A lone tyrosine stands out among the strands of this site on lipoate--protein ligase from Ignisphaera. Small side chains lie beside it, and a neighbouring loop and helix are rich in acidic residues. The binder is a 113-residue nanobody, numbered sequentially rather than by an antibody scheme. All structures here are computer models, and each effect on binding is predicted from them, not measured.

Target sequence: MAIQLERTIRARGGKTVTIYMKISNCRILDIAITGDFFSYPEDAIERLERALALCASIACIELAIDTISRSAHLLGVEWEELKQYLVDMFRLGCQ

Starting nanobody: DVQLQASGGGSVQAGGSLRLSCVASQNIFSLYSMGWYRQVPGSQRERVALIKNNRAHNAGSVEGRFTISRDNAKNSIYLQMNNLKPEDSAVYYCRAYADDYYWGQGTQVTVSS

Structure prediction before any mutation:
């Protein structure tokens, strides 16, 4: 029942982002985001991962990104790029 | 108030291997993520390996070469680094995340061509 997806994507700025997403019944069970980009504050990605846990809709993913991006910035990847990667992977896992 | 002590760095020629260790002062591994970050001078720390929910994750740049592992009895995580490249030269830091995050002191890895 659970689908595990992993994608390594080259962001516009030349950095890479690796996203692991485990999905069951259109619900994110686990997520990990790694790569050679940077985040400020340093825990922004952990906070995003925690906010994405148990998301069962694109709206939840978009809200998590919008919420974290208000208090954090990324260098080497744009928030809109990251949002699109996450939404695309969620759609694939939710088919 | 978690203290992390990283060790195992050193100098090695390209193609070589190193194993980093990180010992935690308290048992926080069952509830939290832990990982390895690295920093080159003039840059910021990048997340290269992570262990959470009993699964290891790697950044694309180290795929197939680095393996993170955990030994709960020793309150430790490890990073086995194989087929090292000069671009892997950096200070490596371990990190634990719970309600807050905690950094270890860095350990230098230097890979010569």
């Amino acid at each position: 029942m659970a689908i595990q997806l992993e994608r390594t994507i080259r962001a516009r700025g030349g950095k890479t982002v690796t996203i692991y997403m485990k999905i069951s019944n259109c619900r994110i069970l686990d997520i990990a985001i790694t790569g050679d980009f940077f985040s400020y504050p340093e825990d922004a990605i952990e906070r995003l991962e925690r906010a994405l846990a148990l998301c069962a809709s694109i709206a939840c993913i978009e809200l998590a990104i919008d919420t974290i991006s208000r208090s954090a910035h990324l260098l080497g990847v744009e928030w809109e790029e990251l949002k699109q990667y996450l939404v695309d992977m969620f759609r694939l896992g939710c088919q | 108030d978690v203290q992390l002590q990283a060790s195992g760095g050193g100098s090695v020629q390209a193609g070589g291997s190193l194993r980093l260790s990180c010992v935690a002062s308290q048992n926080i591994f069952s509830l939290y993520s832990m990982g390895w970050y690295r920093q080159v001078p003039g840059s910021q720390r990048e997340r290269v390996a992570l262990i959470k929910n009993n699964r290891a994750h790697n950044a694309g740049s180290v795929e197939g070469r680095f393996t993170i592992s955990r030994d709960n009895a020793k309150n430790s995580i490890y990073l086995q680094m194989n087929n090292l490249k000069p671009e892997d030269s950096a200070v490596y830091y371990c990190r634990a995340y719970a309600d807050d995050y905690y950094w270890g002191q860095g350990t230098q890895v230097t890979v010569s061509s």

At the start, the binder's CDR2 lies across the strands around target Tyr20, Asp30 and Ala32. CDR3 meets the loop and helix, where binder Arg95 forms a salt bridge with target Glu46. Framework residues add further contacts. Each trial mutates the best design so far, the incumbent, and is compared with it.

## Trial 1: positions 57 and 101

H57F/Y101L improves predicted binding. In CDR2, Phe57 keeps the histidine's contacts with target Tyr20 and Ala32 and adds Thr34, a patch that plausibly suits a nonpolar ring. In CDR3, Leu101 lies against target Glu42 as well as Asp43. Elsewhere, binder Tyr32 and Lys52 engage target Glu49, while binder Arg47 loses its salt bridges. Both mutations are carried forward.

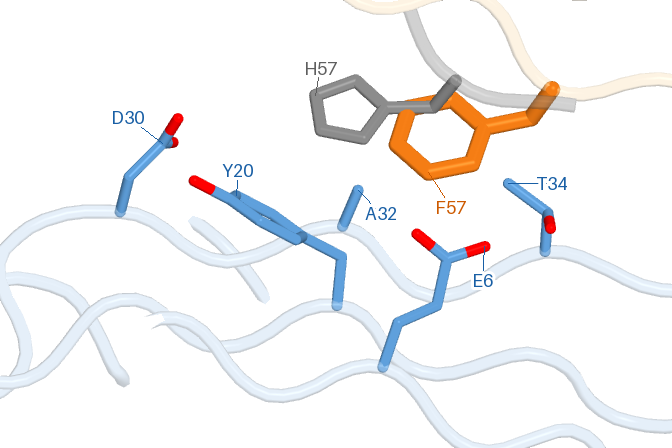
H57F near target Tyr20, Ala32 and Thr34, with the old side chain gray, the new one orange and target residues blue. The close-ups each come from a single predicted structure, whose polar contacts are dashed; only those that persist from model to model count as bonds in the text.

## Trial 2: positions 57 and 95

F57K/R95N has a strongly negative predicted effect. No reliable binding pose emerges, so only the old contacts can guide us. Lysine puts a charge where Phe57 covers the strands, and asparagine lacks the charge and reach with which Arg95 holds target Glu46 and the Glu42 backbone. Either could be responsible.

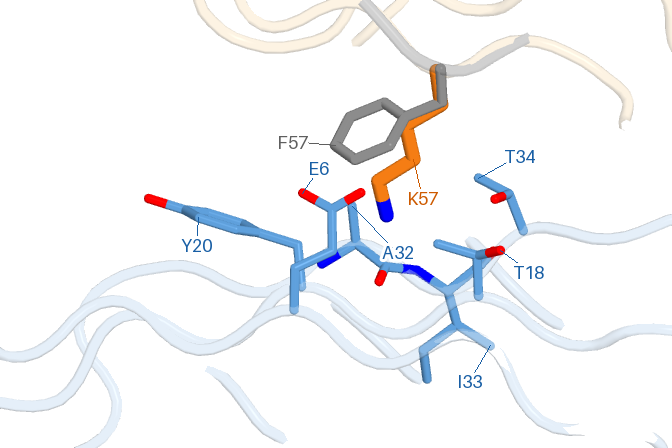
F57K laid onto the incumbent's pose, near target Tyr20, Ala32 and Thr34.

## Trial 3: positions 98 and 101

With A98L/L101Y, predicted binding is reduced. Binder Ala98 only grazes target Arg50, whereas Leu98 makes a backbone hydrogen bond to it. The restored Tyr101 touches target Glu42 and Asp43, just as leucine does. These contacts do not explain the loss.

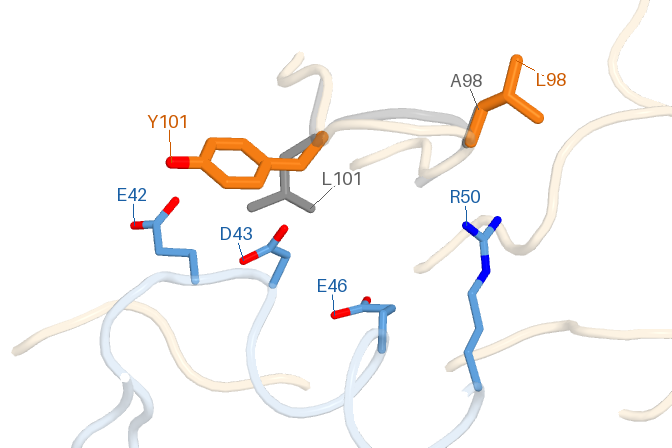
A98L/L101Y with target Glu42, Asp43, Glu46 and Arg50.

## Trial 4: positions 55 and 95

R55P/R95N sharply reduces predicted binding, and the variant cannot be placed with confidence. In the incumbent, Arg55 of CDR2 pairs with target Glu6 and rests on Tyr20. Proline cannot form that salt bridge and may distort the loop, while Asn95 again removes the charge facing target Glu46.

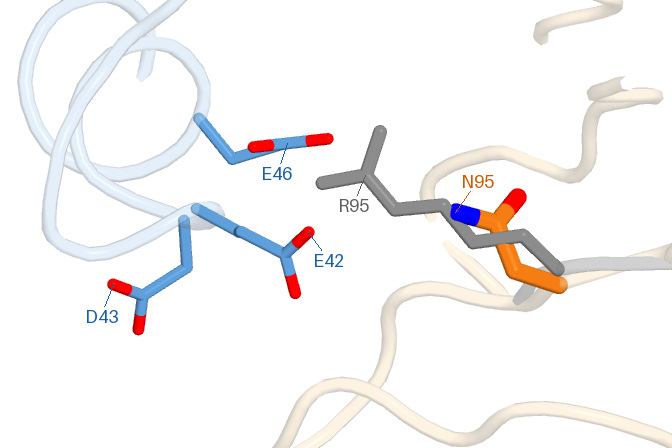
R95N laid onto the incumbent's pose, near target Glu42, Asp43 and Glu46.

## Trial 5: positions 32 and 55

For Y32L/R55V, the predicted effect is strongly negative, and the pose is uncertain. Tyr32 in CDR1 normally lies along the target helix and hydrogen-bonds to its Glu49. Aliphatic side chains can replace neither that bond nor the salt bridge from binder Arg55, which may account for the result.

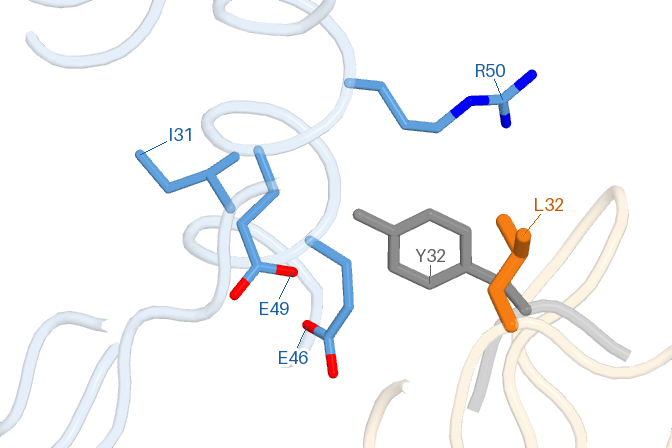
Y32L with target Glu46, Glu49 and Arg50.

## Trial 6: positions 95 and 97

Predicted binding is greatly reduced by R95Y/Y97R. In the incumbent's CDR3, Arg95 pairs with target Glu46, and Tyr97 lies against Asp43 and Glu46. After the swap the nanobody sits differently, with Tyr95 hydrogen-bonded to target Thr34 and Arg97 to target Ser39. The loop's composition is the same, so the placement of charge and ring appears to matter.

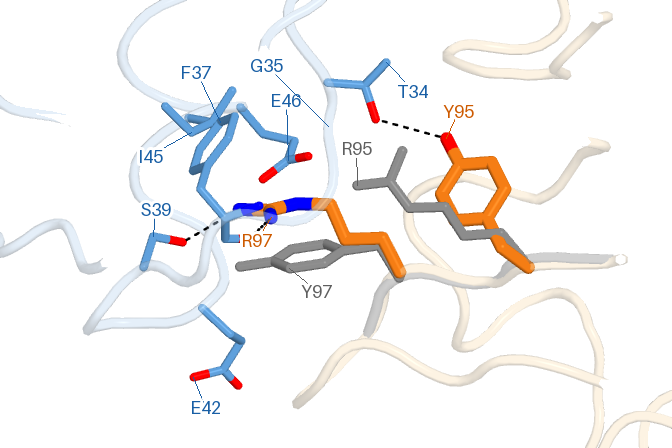
R95Y/Y97R with the old binder laid onto the new pose, near target Thr34, Ser39 and Glu46.

## Trial 7: positions 53 and 100

N53D/D100A has a negative predicted effect. Binder Asn53 hydrogen-bonds to target Asp30, whereas Asp53 sets one negative charge beside another. Ala100 removes a similar pairing with target Asp43 but makes no lasting contact itself. The new repulsion may outweigh any relief.

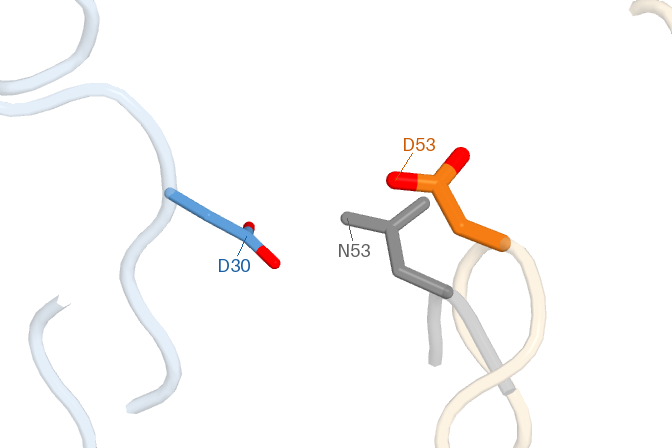
N53D beside target Asp30.

## Trial 8: positions 97 and 101

Y97S/L101Y leaves predicted binding much reduced, with no dependable pose. Serine is probably too small to cover target Asp43 and Glu46 as binder Tyr97 does. L101Y also appears in the milder loss of trial 3, which points toward Y97S without isolating it.

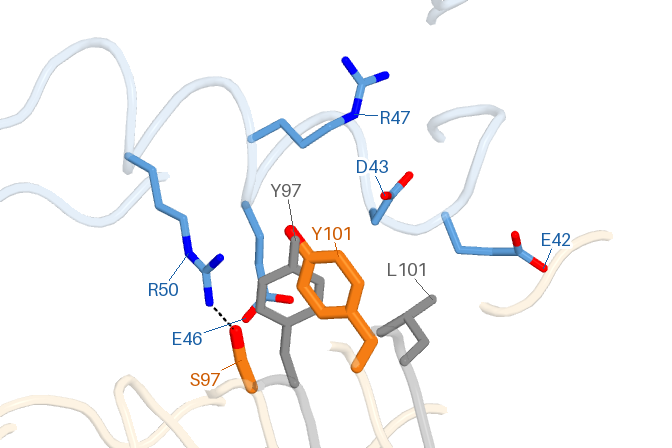
Y97S/L101Y with target Glu42, Asp43 and Glu46.

## Trial 9: positions 52 and 101

The predicted effect of K52R/L101N is strongly negative, and the model settles on no clear arrangement. Binder Lys52 reaches target Glu49 and the Ile31 backbone. Arginine keeps the charge, but its broader tip may fit poorly. Asn101, meanwhile, gives up leucine's nonpolar packing surface.

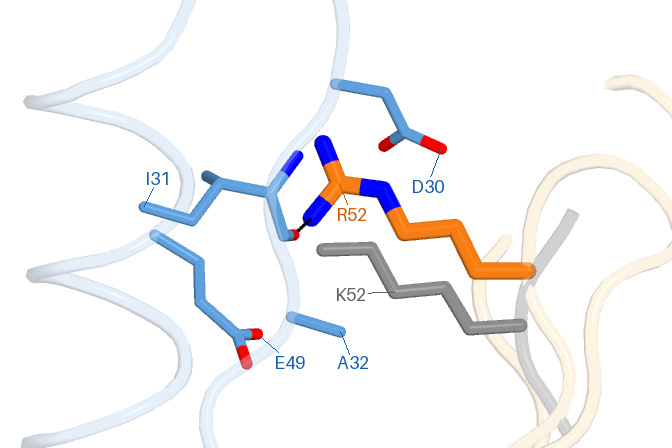
K52R with target Asp30, Ile31 and Glu49.

## Trial 10: positions 32 and 101

Y32I/L101R greatly reduces predicted binding and leaves the pose unresolved. Isoleucine lacks the ring and hydroxyl that binder Tyr32 presents to the helix. Arg101 might seem a natural partner for target Glu42 and Asp43, yet the added charge does not rescue this pair.

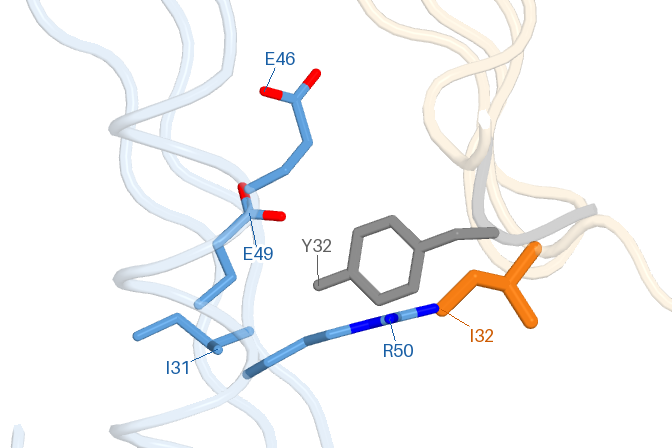
Y32I laid onto the incumbent's pose, near target Glu46, Glu49 and Arg50.

## Trial 11: positions 55 and 101

With R55A/L101F, predicted binding is severely reduced, and no trustworthy complex forms in the model. Alanine removes the binder's reach to target Glu6, while phenylalanine adds bulk where Leu101 meets the acidic loop. Their effects cannot be separated.

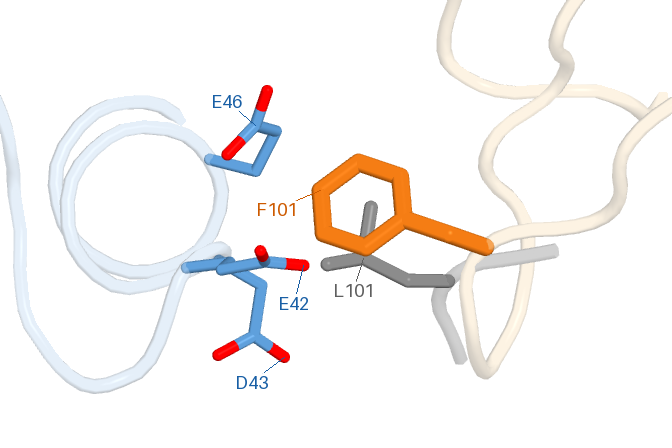
L101F with target Glu42, Asp43 and Glu46.

## Trial 12: positions 52 and 97

K52R/Y97R has a large negative predicted effect, with no convincing pose. The pair replaces the binder's lysine at target Glu49 and its ring over target Asp43 and Glu46. Extra positive charge is apparently no substitute for fit, even on an acidic surface.

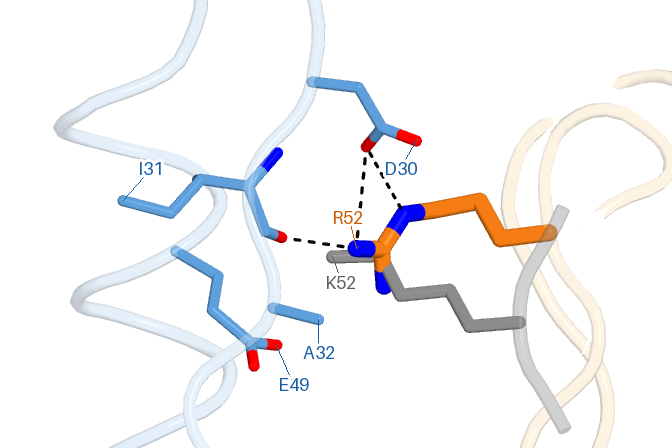
K52R near target Ile31, Ala32 and Glu49.

## Trial 13: positions 50 and 53

Predicted binding drops steeply with L50F/N53T, and the nanobody's placement is uncertain. Binder Leu50 only brushes target Thr34, but there may be no room for phenylalanine. Branched Thr53 might also disturb the hydrogen bond that asparagine makes to target Asp30.

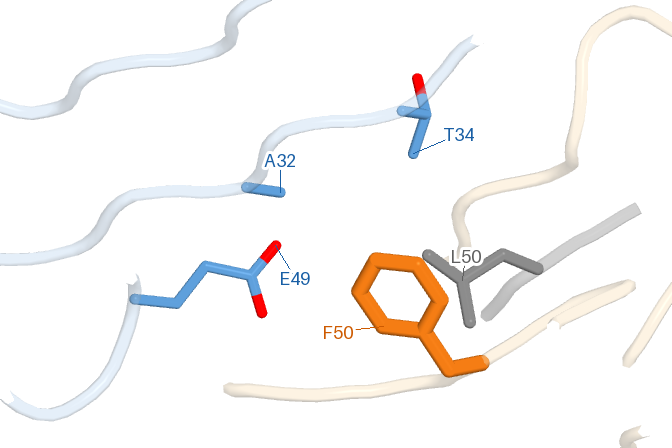
L50F with target Ala32, Thr34 and Glu49.

## Trial 14: positions 33 and 101

For S33E/L101W, the predicted effect is strongly negative. Ser33 in CDR1 scarcely meets target Glu46, and Glu33 brings a like charge close to it. The larger Trp101 contacts target Glu42 and Glu46. The pose shifts, and binder Arg95 loses its hydrogen bond to the target backbone. Repulsion and bulk may both contribute.

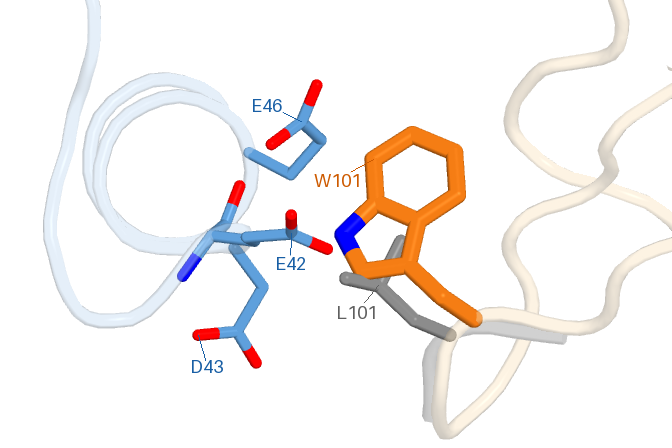
L101W with target Glu42, Asp43 and Glu46.

## Trial 15: positions 28 and 53

I28V/N53S has a positive predicted effect. Binder Ser53 keeps the hydrogen bond to target Asp30 with a smaller side chain, and neighbouring Lys52 trades its salt bridge to target Glu49 for packing against Ala32 and Glu49. Position 28 in CDR1 has no stable target contact before or after. The contacts offer no clear cause, but both mutations join the incumbent.

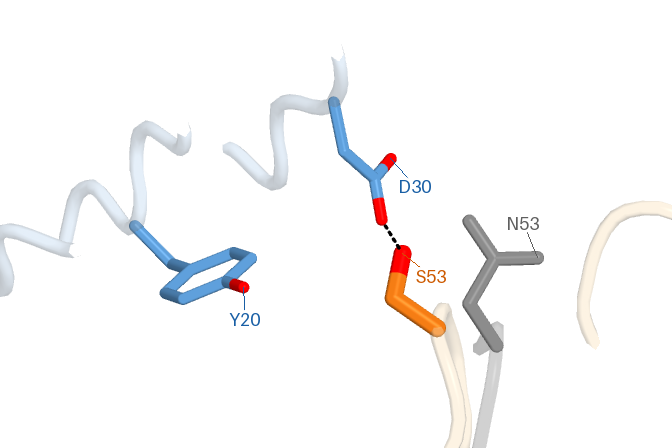
N53S with target Tyr20 and Asp30.

## Trial 16: positions 56 and 98

With A56I/A98K, predicted binding is improved. Binder position 56 makes no persistent contact as either residue, and Lys98 only skims target Arg50, to which Ala98 makes a backbone hydrogen bond. The benefit may be indirect: binder Lys52 moves from target Asp30 and Ile31 to the Ile33 backbone and regains its Glu49 salt bridge. This variant becomes the incumbent.

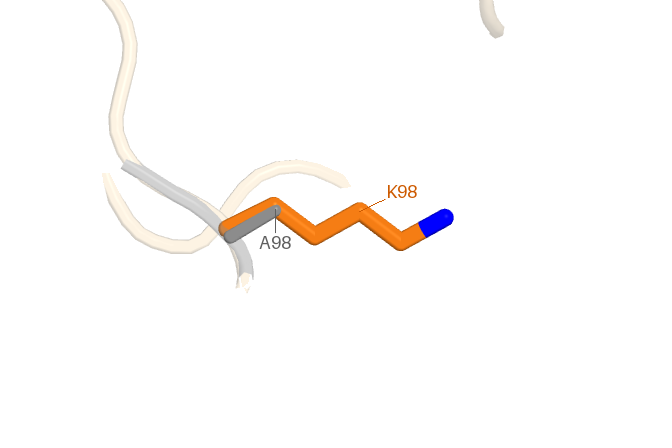
A98K, with no target residue close enough to be drawn.

## Trial 17: positions 50 and 55

L50T/R55N reduces predicted binding by a wide margin. Binder Thr50 touches target Thr34 as lightly as leucine does. Asn55 stays against target Tyr20 but loses the salt bridge to Glu6, a plausible cost. Binder Lys52 also slips back toward target Asp30.

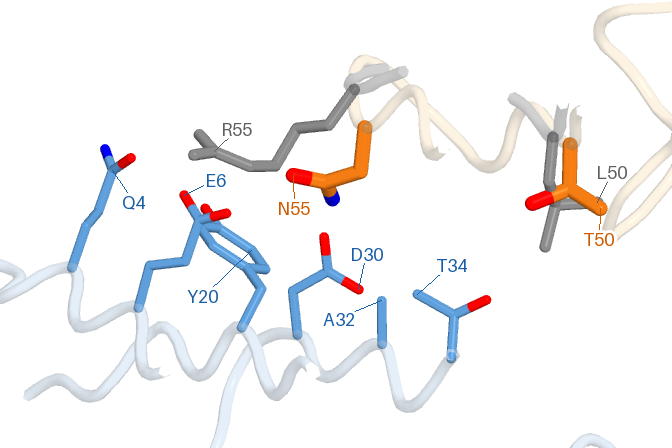
L50T/R55N with target Glu6, Tyr20 and Thr34.

## Trial 18: positions 55 and 58

The predicted effect of R55H/N58Y is strongly negative. Binder His55 lies against target Tyr20 and Ala32 without pairing with Glu6, and position 58 has no steady contact either way. Packing alone seems unable to replace Arg55, although the second mutation may contribute.

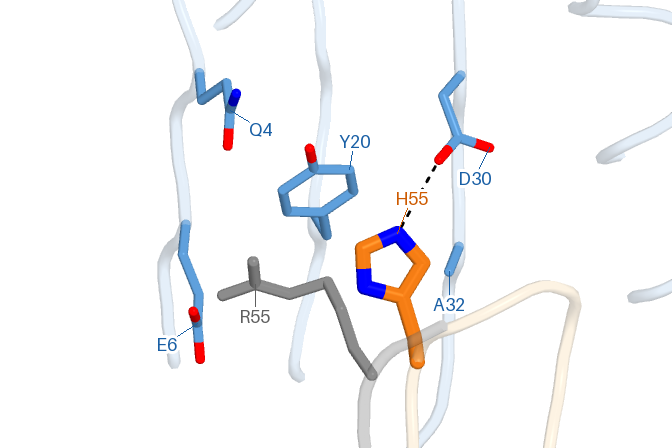
R55H with target Glu6, Tyr20 and Ala32.

## The design and its site

The best design is that of trial 16. It carries I28V/N53S/A56I/H57F/A98K/Y101L, and its predicted binding is greatly improved over the start, with a confidently modelled interface.

Final nanobody: DVQLQASGGGSVQAGGSLRLSCVASQNVFSLYSMGWYRQVPGSQRERVALIKSNRIFNAGSVEGRFTISRDNAKNSIYLQMNNLKPEDSAVYYCRAYKDDLYWGQGTQVTVSS

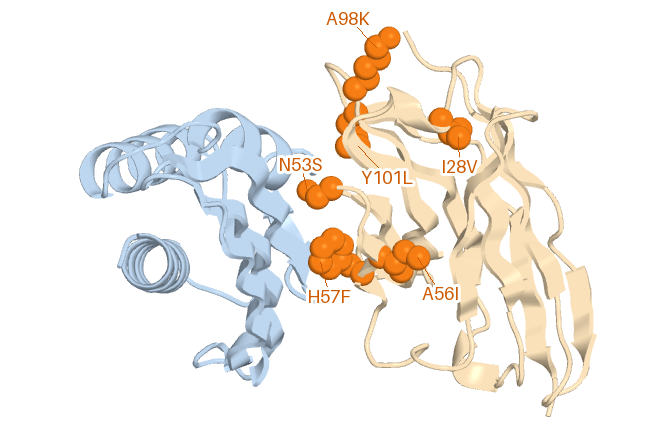
The final complex, with the target pale blue, the binder pale orange and side chains that differ from the start as orange spheres.

Because mutations come in pairs, preferences at single positions are inferences. On the strands, the predictions favor a nonpolar ring at binder position 57 over target Tyr20, Ala32 and Thr34, and a small neutral hydrogen-bond donor at 53 facing target Asp30. They also favor well-placed positive charges: binder Arg55, Lys52 and Arg95 against target Glu6, Glu49 and Glu46, respectively. Along the helix and acidic loop, they favor binder Tyr32 and Tyr97, with a medium-sized aliphatic residue at 101.

The predictions argue against acids at binder positions 33 and 53, shorter side chains at 55, and arginine at 52, 97 or 101. This surface appears to reward charge where it meets a particular partner and preserves the packing around it.